Engineer: The target is NusB, a bacterial transcription antitermination protein, and the site is a mostly helical surface with short connecting loops. The binder is a nanobody.

Target sequence: MTQHEMRTIALQALYLANQSKTTDAEQVYERAKNALNLKSFPDYSKTLLEGILANKENLDSKLTSHLKKGWRLERLASIDRAILELGLYEMQNSKIIEPVAALNEALNLCDEFSSPKSKAFVNGVLANFVDRK

Starting nanobody: QVQLQESGGGLVQAGGSLRLSCAASGSISSMIGMGWYRQAPGKQRELVAVIIRRRIIYADSVKGRFTISRDNAKNTVYLQMDSLRPEDTAVYYCNAEGDVSEPADYWGQGTQVTVSS

This is the structural model for those sequences.
Amino acid sequence: MTQHEMRTIALQALYLANQSKTTDAEQVYERAKNALNLKSFPDYSKTLLEGILANKENLDSKLTSHLKKGWRLERLASIDRAILELGLYEMQNSKIIEPVAALNEALNLCDEFSSPKSKAFVNGVLANFVDRK
Amino acid sequence: QVQLQESGGGLVQAGGSLRLSCAASGSISSMIGMGWYRQAPGKQRELVAVIIRRRIIYADSVKGRFTISRDNAKNTVYLQMDSLRPEDTAVYYCNAEGDVSEPADYWGQGTQVTVSS
Repeated sequence: MTQHEMRTIALQALYLANQSKTTDAEQVYERAKNALNLKSFPDYSKTLLEGILANKENLDSKLTSHLKKGWRLERLASIDRAILELGLYEMQNSKIIEPVAALNEALNLCDEFSSPKSKAFVNGVLANFVDRK
Repeated sequence: QVQLQESGGGLVQAGGSLRLSCAASGSISSMIGMGWYRQAPGKQRELVAVIIRRRIIYADSVKGRFTISRDNAKNTVYLQMDSLRPEDTAVYYCNAEGDVSEPADYWGQGTQVTVSS
């Protein structure tokens, strides 16, 4: 299983968690495992999901502070919000890939799960975290 | 700007089938997520099935029995419900989410599905 596939699993699990407003990671990945028809939840997917859920308020606060005037996370499609949360988490916490690579992986998720306009939006928001300016 | 109208609900015996339709009015070219949710009395609304681009996600309780599909030419999303059980009894809601060009969360008024034993 590739790391991209493990990101798509984590993304879909996060999407489901955000829909049910569930923050208990064990409950979330058990439900996602069943919903995605997985024999077991991949280790990297679990690492991402657990880290995002544990840091969700902090991630959401950081994302909100870099949204354009008049935007709020609640106005975004649920999948776009989940992509932003996963992308930011990986950019700031991954021991596997660099922040620029994590940004690119978030854009790859947009190609599968969102639209070209949302991809441009996601890029604009997450780029603020590459330079640490 | 977008209105969603569900139809196809009703009373059916356990083991039976129903097909729900969700017709959208207005432009849905920017919709990236469309799907079905349900709410039984005294319970929270829960996901049933959703189409996100090329991915379909089903709730564990309905997979293998329900099939979601989309007809882009008719701006319509369908939920084929087979092998219905009494626990599928709920109000079924259609939902659509737009991308950043039309950032909106649209819900239909719901259609009642009642499965008798």

How do they meet?

Analyst: All the structures and binding effects we discuss are computed, with none measured in a laboratory. Numbering runs sequentially along each chain, without an antibody scheme. The binder's CDR2 lies against target Q12, Y15, L16, I79 and E112 through S114. CDR3 reaches target W71, A77, S78 and the stretch from S115 to F121, while framework Y37 hydrogen-bonds to target Q19.

Engineer: What does the mutation I52L do in the binder's CDR2?

Analyst: Predicted affinity increases, and this becomes the working design. Leucine touches the same target residues as isoleucine, Y15, I79 and F113, while binder I32 gains contact with target S115. Moving the side chain's branch may improve the fit in this hydrophobic patch, though the contacts do little to explain the gain.

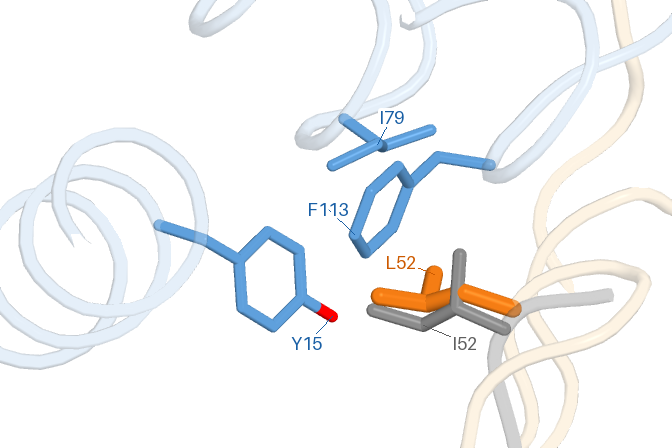
I52L beside target Y15, I79 and F113, with the old side chain gray, the new one orange and target residues blue. The close-ups each come from a single predicted structure, whose polar contacts are dashed; only those that persist from model to model count as bonds in the text.

Engineer: With L52 kept, what about E97D in CDR3?

Analyst: The calculation strongly disfavors it. Glutamate hydrogen-bonds to both the backbone and side chain of target S78. Aspartate still touches target A77 but makes neither bond. The charge is unchanged, so the likely problem is reach: aspartate is one carbon shorter.

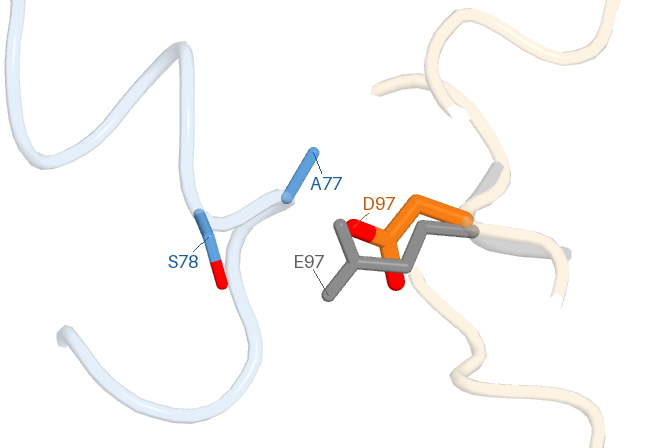
E97D with target A77 and S78.

Engineer: How do I32W, E97Y and D99H fare together?

Analyst: Predicted affinity decreases sharply. In CDR1, W32 leaves target A77 and I79 and reaches P116. Y97 trades the bonds with target S78 for one to the F113 backbone, and H99 loses the hydrogen bond to target S115. Losing these polar anchors may matter, but the step isolates no single mutation.

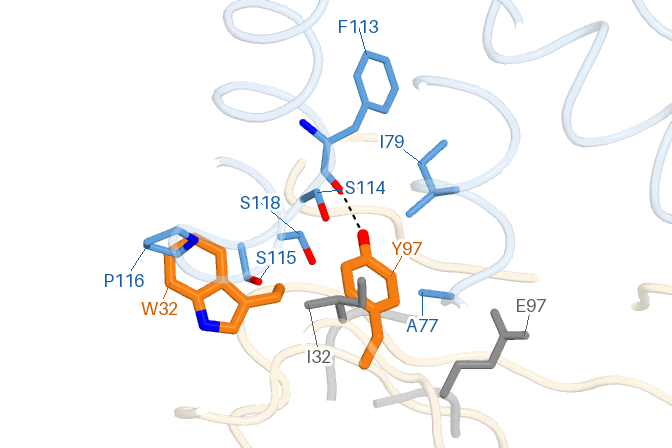
I32W and E97Y among target A77, I79 and F113 through P116.

Engineer: And I32V, L52Q and I57L?

Analyst: That combination is disfavored. Each position gives up a target contact: V32 loses A77, Q52 loses I79, and L57 loses Q12. Polar glutamine plausibly suits the hydrophobic patch less well than leucine, though the other mutations may share the cost.

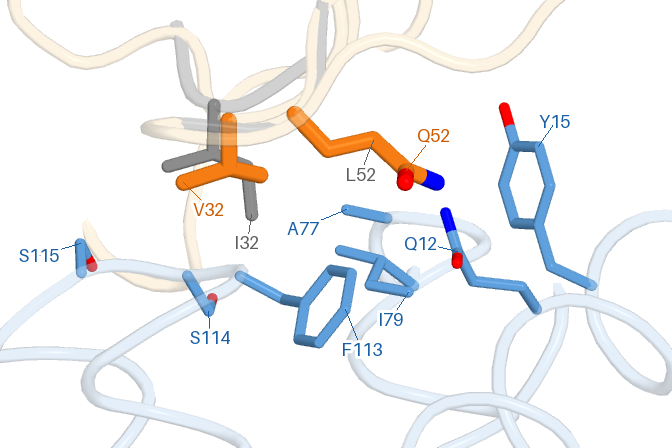
I32V and L52Q near target Y15, A77, I79 and F113.

Engineer: What comes of I32L, V50Y and G98S?

Analyst: A large decrease in predicted affinity. V50 rests against target Y15, whereas the bulkier tyrosine only grazes it. L32 loses target A77 and I79, and S98, like glycine, hardly meets A77. Binder A104 gains a backbone hydrogen bond to target R75, but binder L52 and P103 lose target F113 and W71 respectively, suggesting a wider disturbance of the fit.

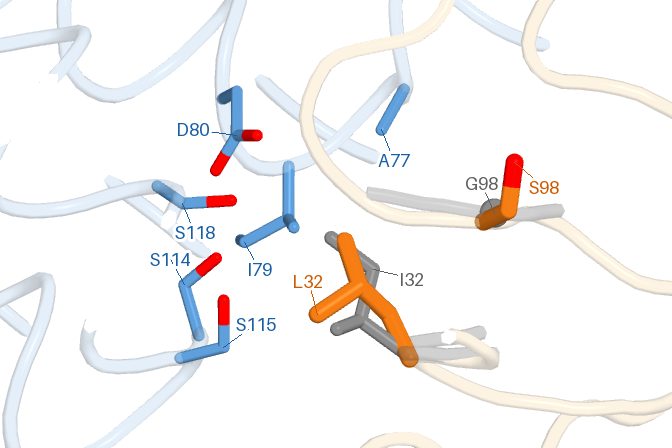
I32L and G98S near target A77, I79, S114 and S115.

Engineer: How about R53S, P103A and D105N?

Analyst: The calculation favors this step, and all three join L52 in the working design. Serine keeps arginine's contacts with target F113 and S114, including the hydrogen bond to the S114 backbone, so a long, charged side chain seems unnecessary there. A103 touches target W71 as proline does, and position 105 has no stable contact either way. Framework L47 gains target Q19, while binder I32 and D99 lose packing against target S114 and S115 respectively. These shifts don't reveal which mutation helps.

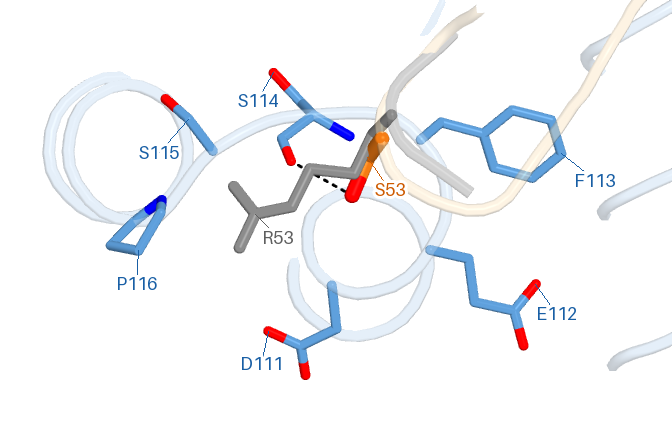
R53S alongside target D111 through P116.

Engineer: From that working design, what do R55N, G98L and A104G do?

Analyst: Predicted affinity decreases. R55 forms a salt bridge with target E112, while neutral asparagine bonds to its backbone instead. Binder R54 also loses its backbone hydrogen bond to E112. Positions 98 and 104 have little or no target contact before or after, so the lost charge pair is a plausible cause.

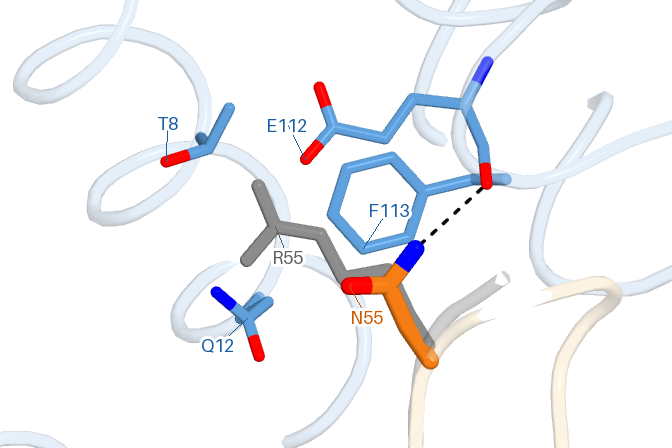
R55N with target T8, Q12, E112 and F113.

Engineer: And R55Y alone?

Analyst: It is disfavored too. Tyrosine stays against target E112 and F113 and hydrogen-bonds to E112, but cannot form the salt bridge. Binder S53 switches its bond from the target's S114 backbone to that of E112, and binder L52 loses target F113. A neutral hydrogen bond appears to be an incomplete substitute for the charge pair.

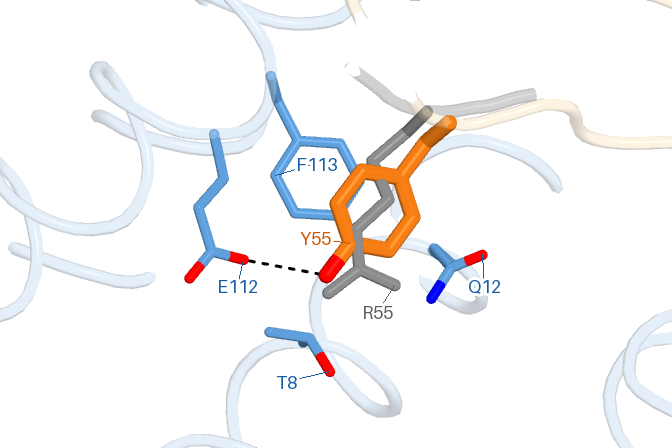
R55Y with target T8, Q12, E112 and F113.

Engineer: What happens with V50I, E97D and D99Q?

Analyst: Predicted affinity falls steeply. I50 keeps target Y15, and Q99 exchanges contact with target K117 for a hydrogen bond to S115. Here D97 bonds to the backbone of target S78 and I79, yet still misses the S78 side chain. That missing bond fits both aspartate results, although binder Y37 also loses its bond to target Q19 in this step.

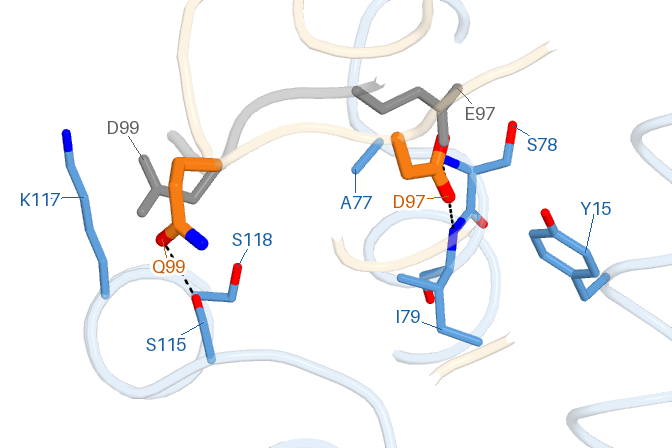
E97D and D99Q near target A77, S78, I79, S115 and K117.

Engineer: What about V50M, R55F and E97N?

Analyst: They are strongly disfavored, and the binder shifts on the target. M50 spreads across target Y15, L16 and Q19. F55 leaves target E112 and F113 for Q12, A32, A35 and L36, while N97 leaves target S78 to bond with Y15 and Q19. The new contacts apparently don't make up for the lost anchors.

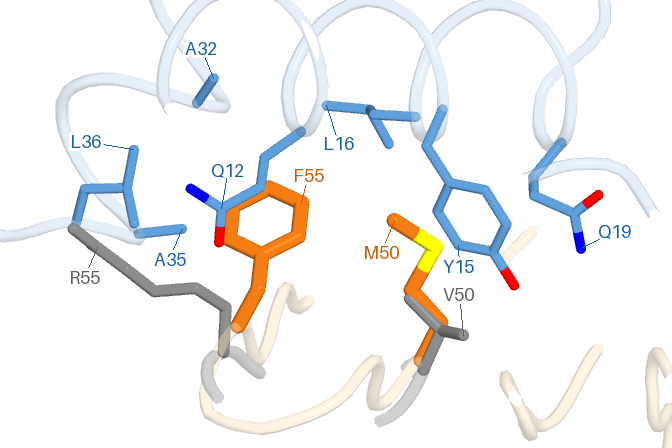
R55F and V50M near target Q12, Y15, L16, Q19, A32, A35 and L36, with the old binder laid onto the new pose.

Engineer: And L52I, S53R and R55N?

Analyst: The calculation disfavors them. The first two restore starting residues: I52 adds target Y15 to the I79 and F113 contacts that leucine now makes, and R53 matches serine's contacts. With N55, both the salt bridge and binder R54's backbone bond to target E112 disappear again. That agrees with the earlier steps, but the reversions may contribute.

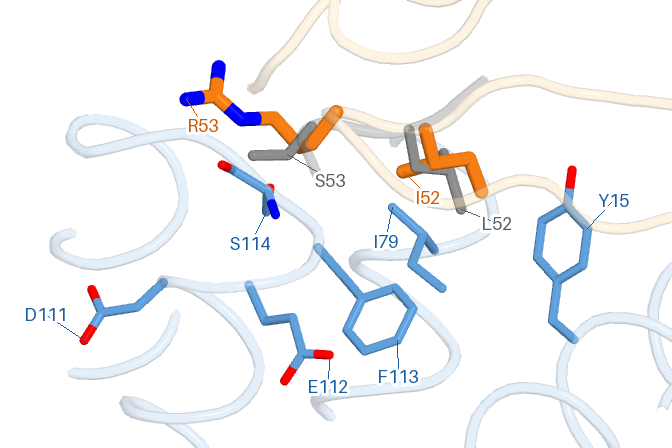
S53R and L52I near target Y15, I79, F113 and S114.

Engineer: What does I57M do?

Analyst: It decreases predicted affinity. Methionine meets the same target residues, Q12, Y15 and L16. Elsewhere, binder I32 and Y37 gain contacts, while L47 loses target Q19 and D60 loses target R31 and A35. There is no clear explanation here, though a flexible methionine may cost more to hold in place.

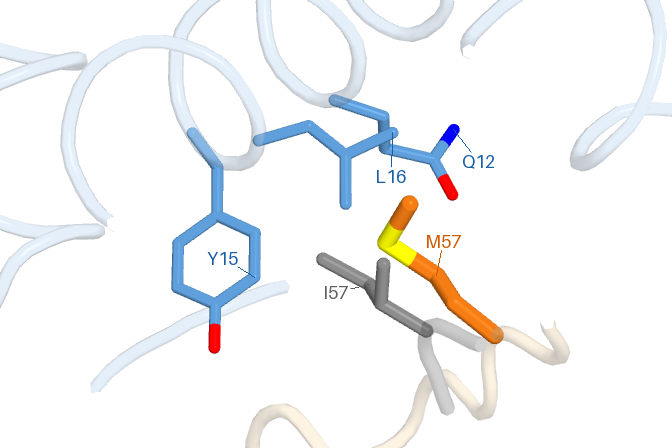
I57M against target Q12, Y15 and L16.

Engineer: And I57V?

Analyst: Predicted affinity is essentially unchanged, and the working design keeps isoleucine. Valine preserves the contacts with target Q12, Y15 and L16. Both residues branch close to the backbone, unlike methionine or leucine, which may be the shape this surface prefers.

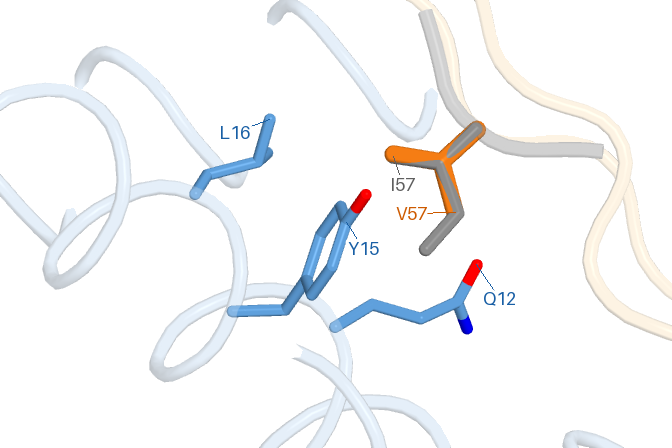
I57V against target Q12, Y15 and L16.

Engineer: How does S101G fare in CDR3?

Analyst: The calculation is about neutral on it, so serine stays. Glycine gives up target K117 and only brushes W71. Binder V100 also loses K117, but it and D99 gain contacts with target S118. The loop may simply be trading comparable interactions.

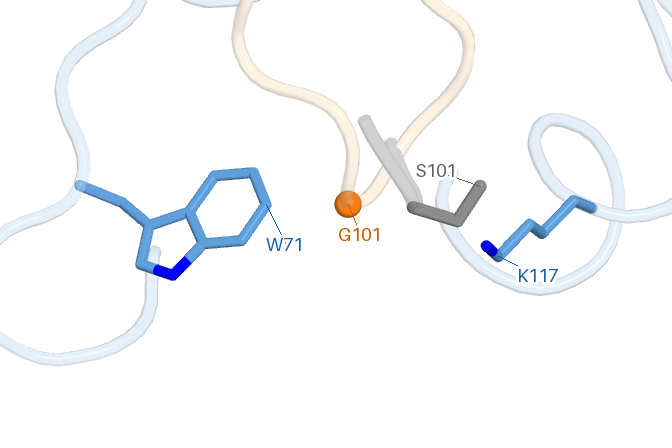
S101G with target W71 and K117.

Engineer: What about V50L, L52M and R54Y?

Analyst: Predicted affinity decreases greatly. L50 retains target Y15, and M52 retains target I79 and F113. Y54 still touches target E112 but loses the backbone hydrogen bond, and neighboring S53 no longer nestles against target F113 and S114. The trio may unsettle how CDR2 sits, with no one mutation shown to be responsible.

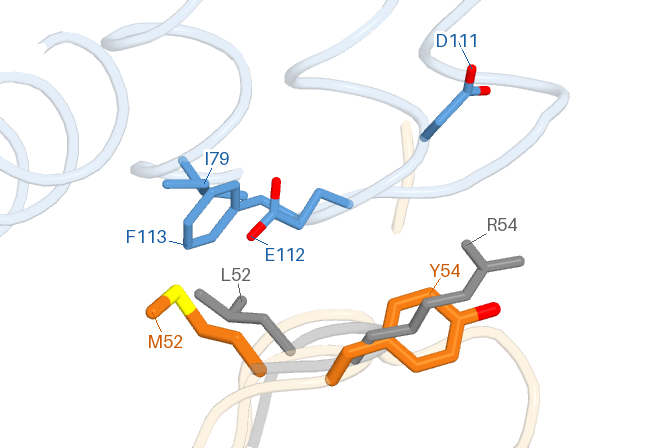
L52M and R54Y near target I79, D111, E112 and F113.

Engineer: And I56V, A59T and G98E?

Analyst: Predicted affinity holds about level, and they aren't carried forward. V56 loses a marginal contact with target Q12, and E98 only skims target A77, as glycine does. T59 replaces a faint contact with target A35 with a hydrogen bond to R31. That bond may merely replace bonds to water, or be offset by the other mutations.

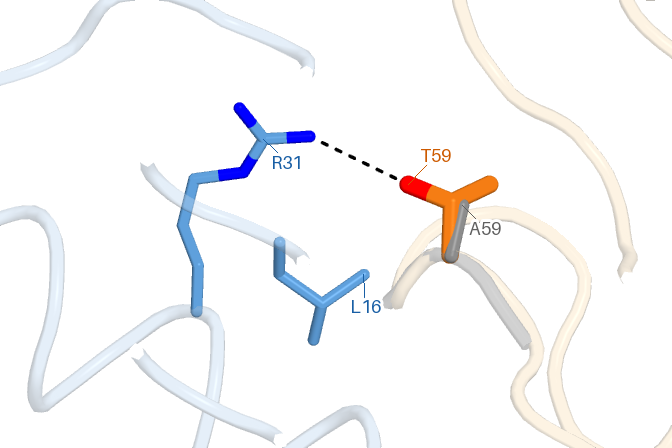
A59T with target L16 and R31.

Engineer: Which design comes out best overall?

Analyst: The one carrying I52L, R53S, P103A and D105N. The calculation favors it over the start, and its interface is predicted with confidence.

Final nanobody: QVQLQESGGGLVQAGGSLRLSCAASGSISSMIGMGWYRQAPGKQRELVAVILSRRIIYADSVKGRFTISRDNAKNTVYLQMDSLRPEDTAVYYCNAEGDVSEAANYWGQGTQVTVSS

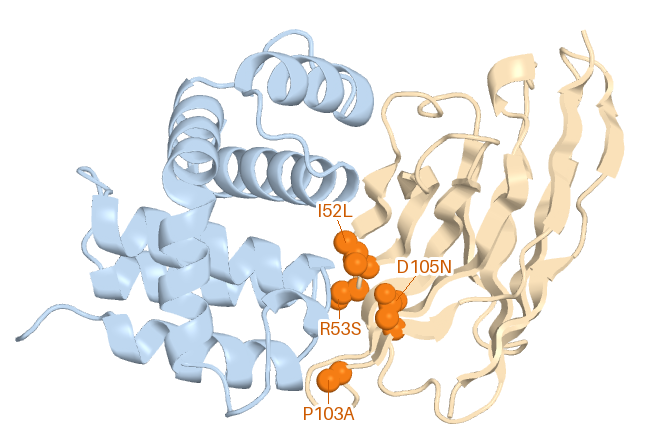
The final complex, with the target pale blue, the binder pale orange and side chains that differ from the start as orange spheres.

Engineer: So what does this target want from a binder?

Analyst: The predictions favor a hydrophobic center held between polar anchors. Binder position 97 does best as glutamate, which reaches both the backbone and side chain of target S78, and position 55 as arginine, pairing with target E112. Between them, the preferred residues are leucine at 52 against target I79 and F113, valine at 50 against target Y15, and isoleucine or valine at 57 against target Q12, Y15 and L16. A small serine suffices at 53 to bond with the target's S114 backbone, and positions 56, 59 and 101 tolerate the changes tried.

The predictions argue against shortening E97, removing the charge at 55 or putting methionine at 57. Replacing binder I32 or V50 also looks risky, although that evidence comes only from combined mutations.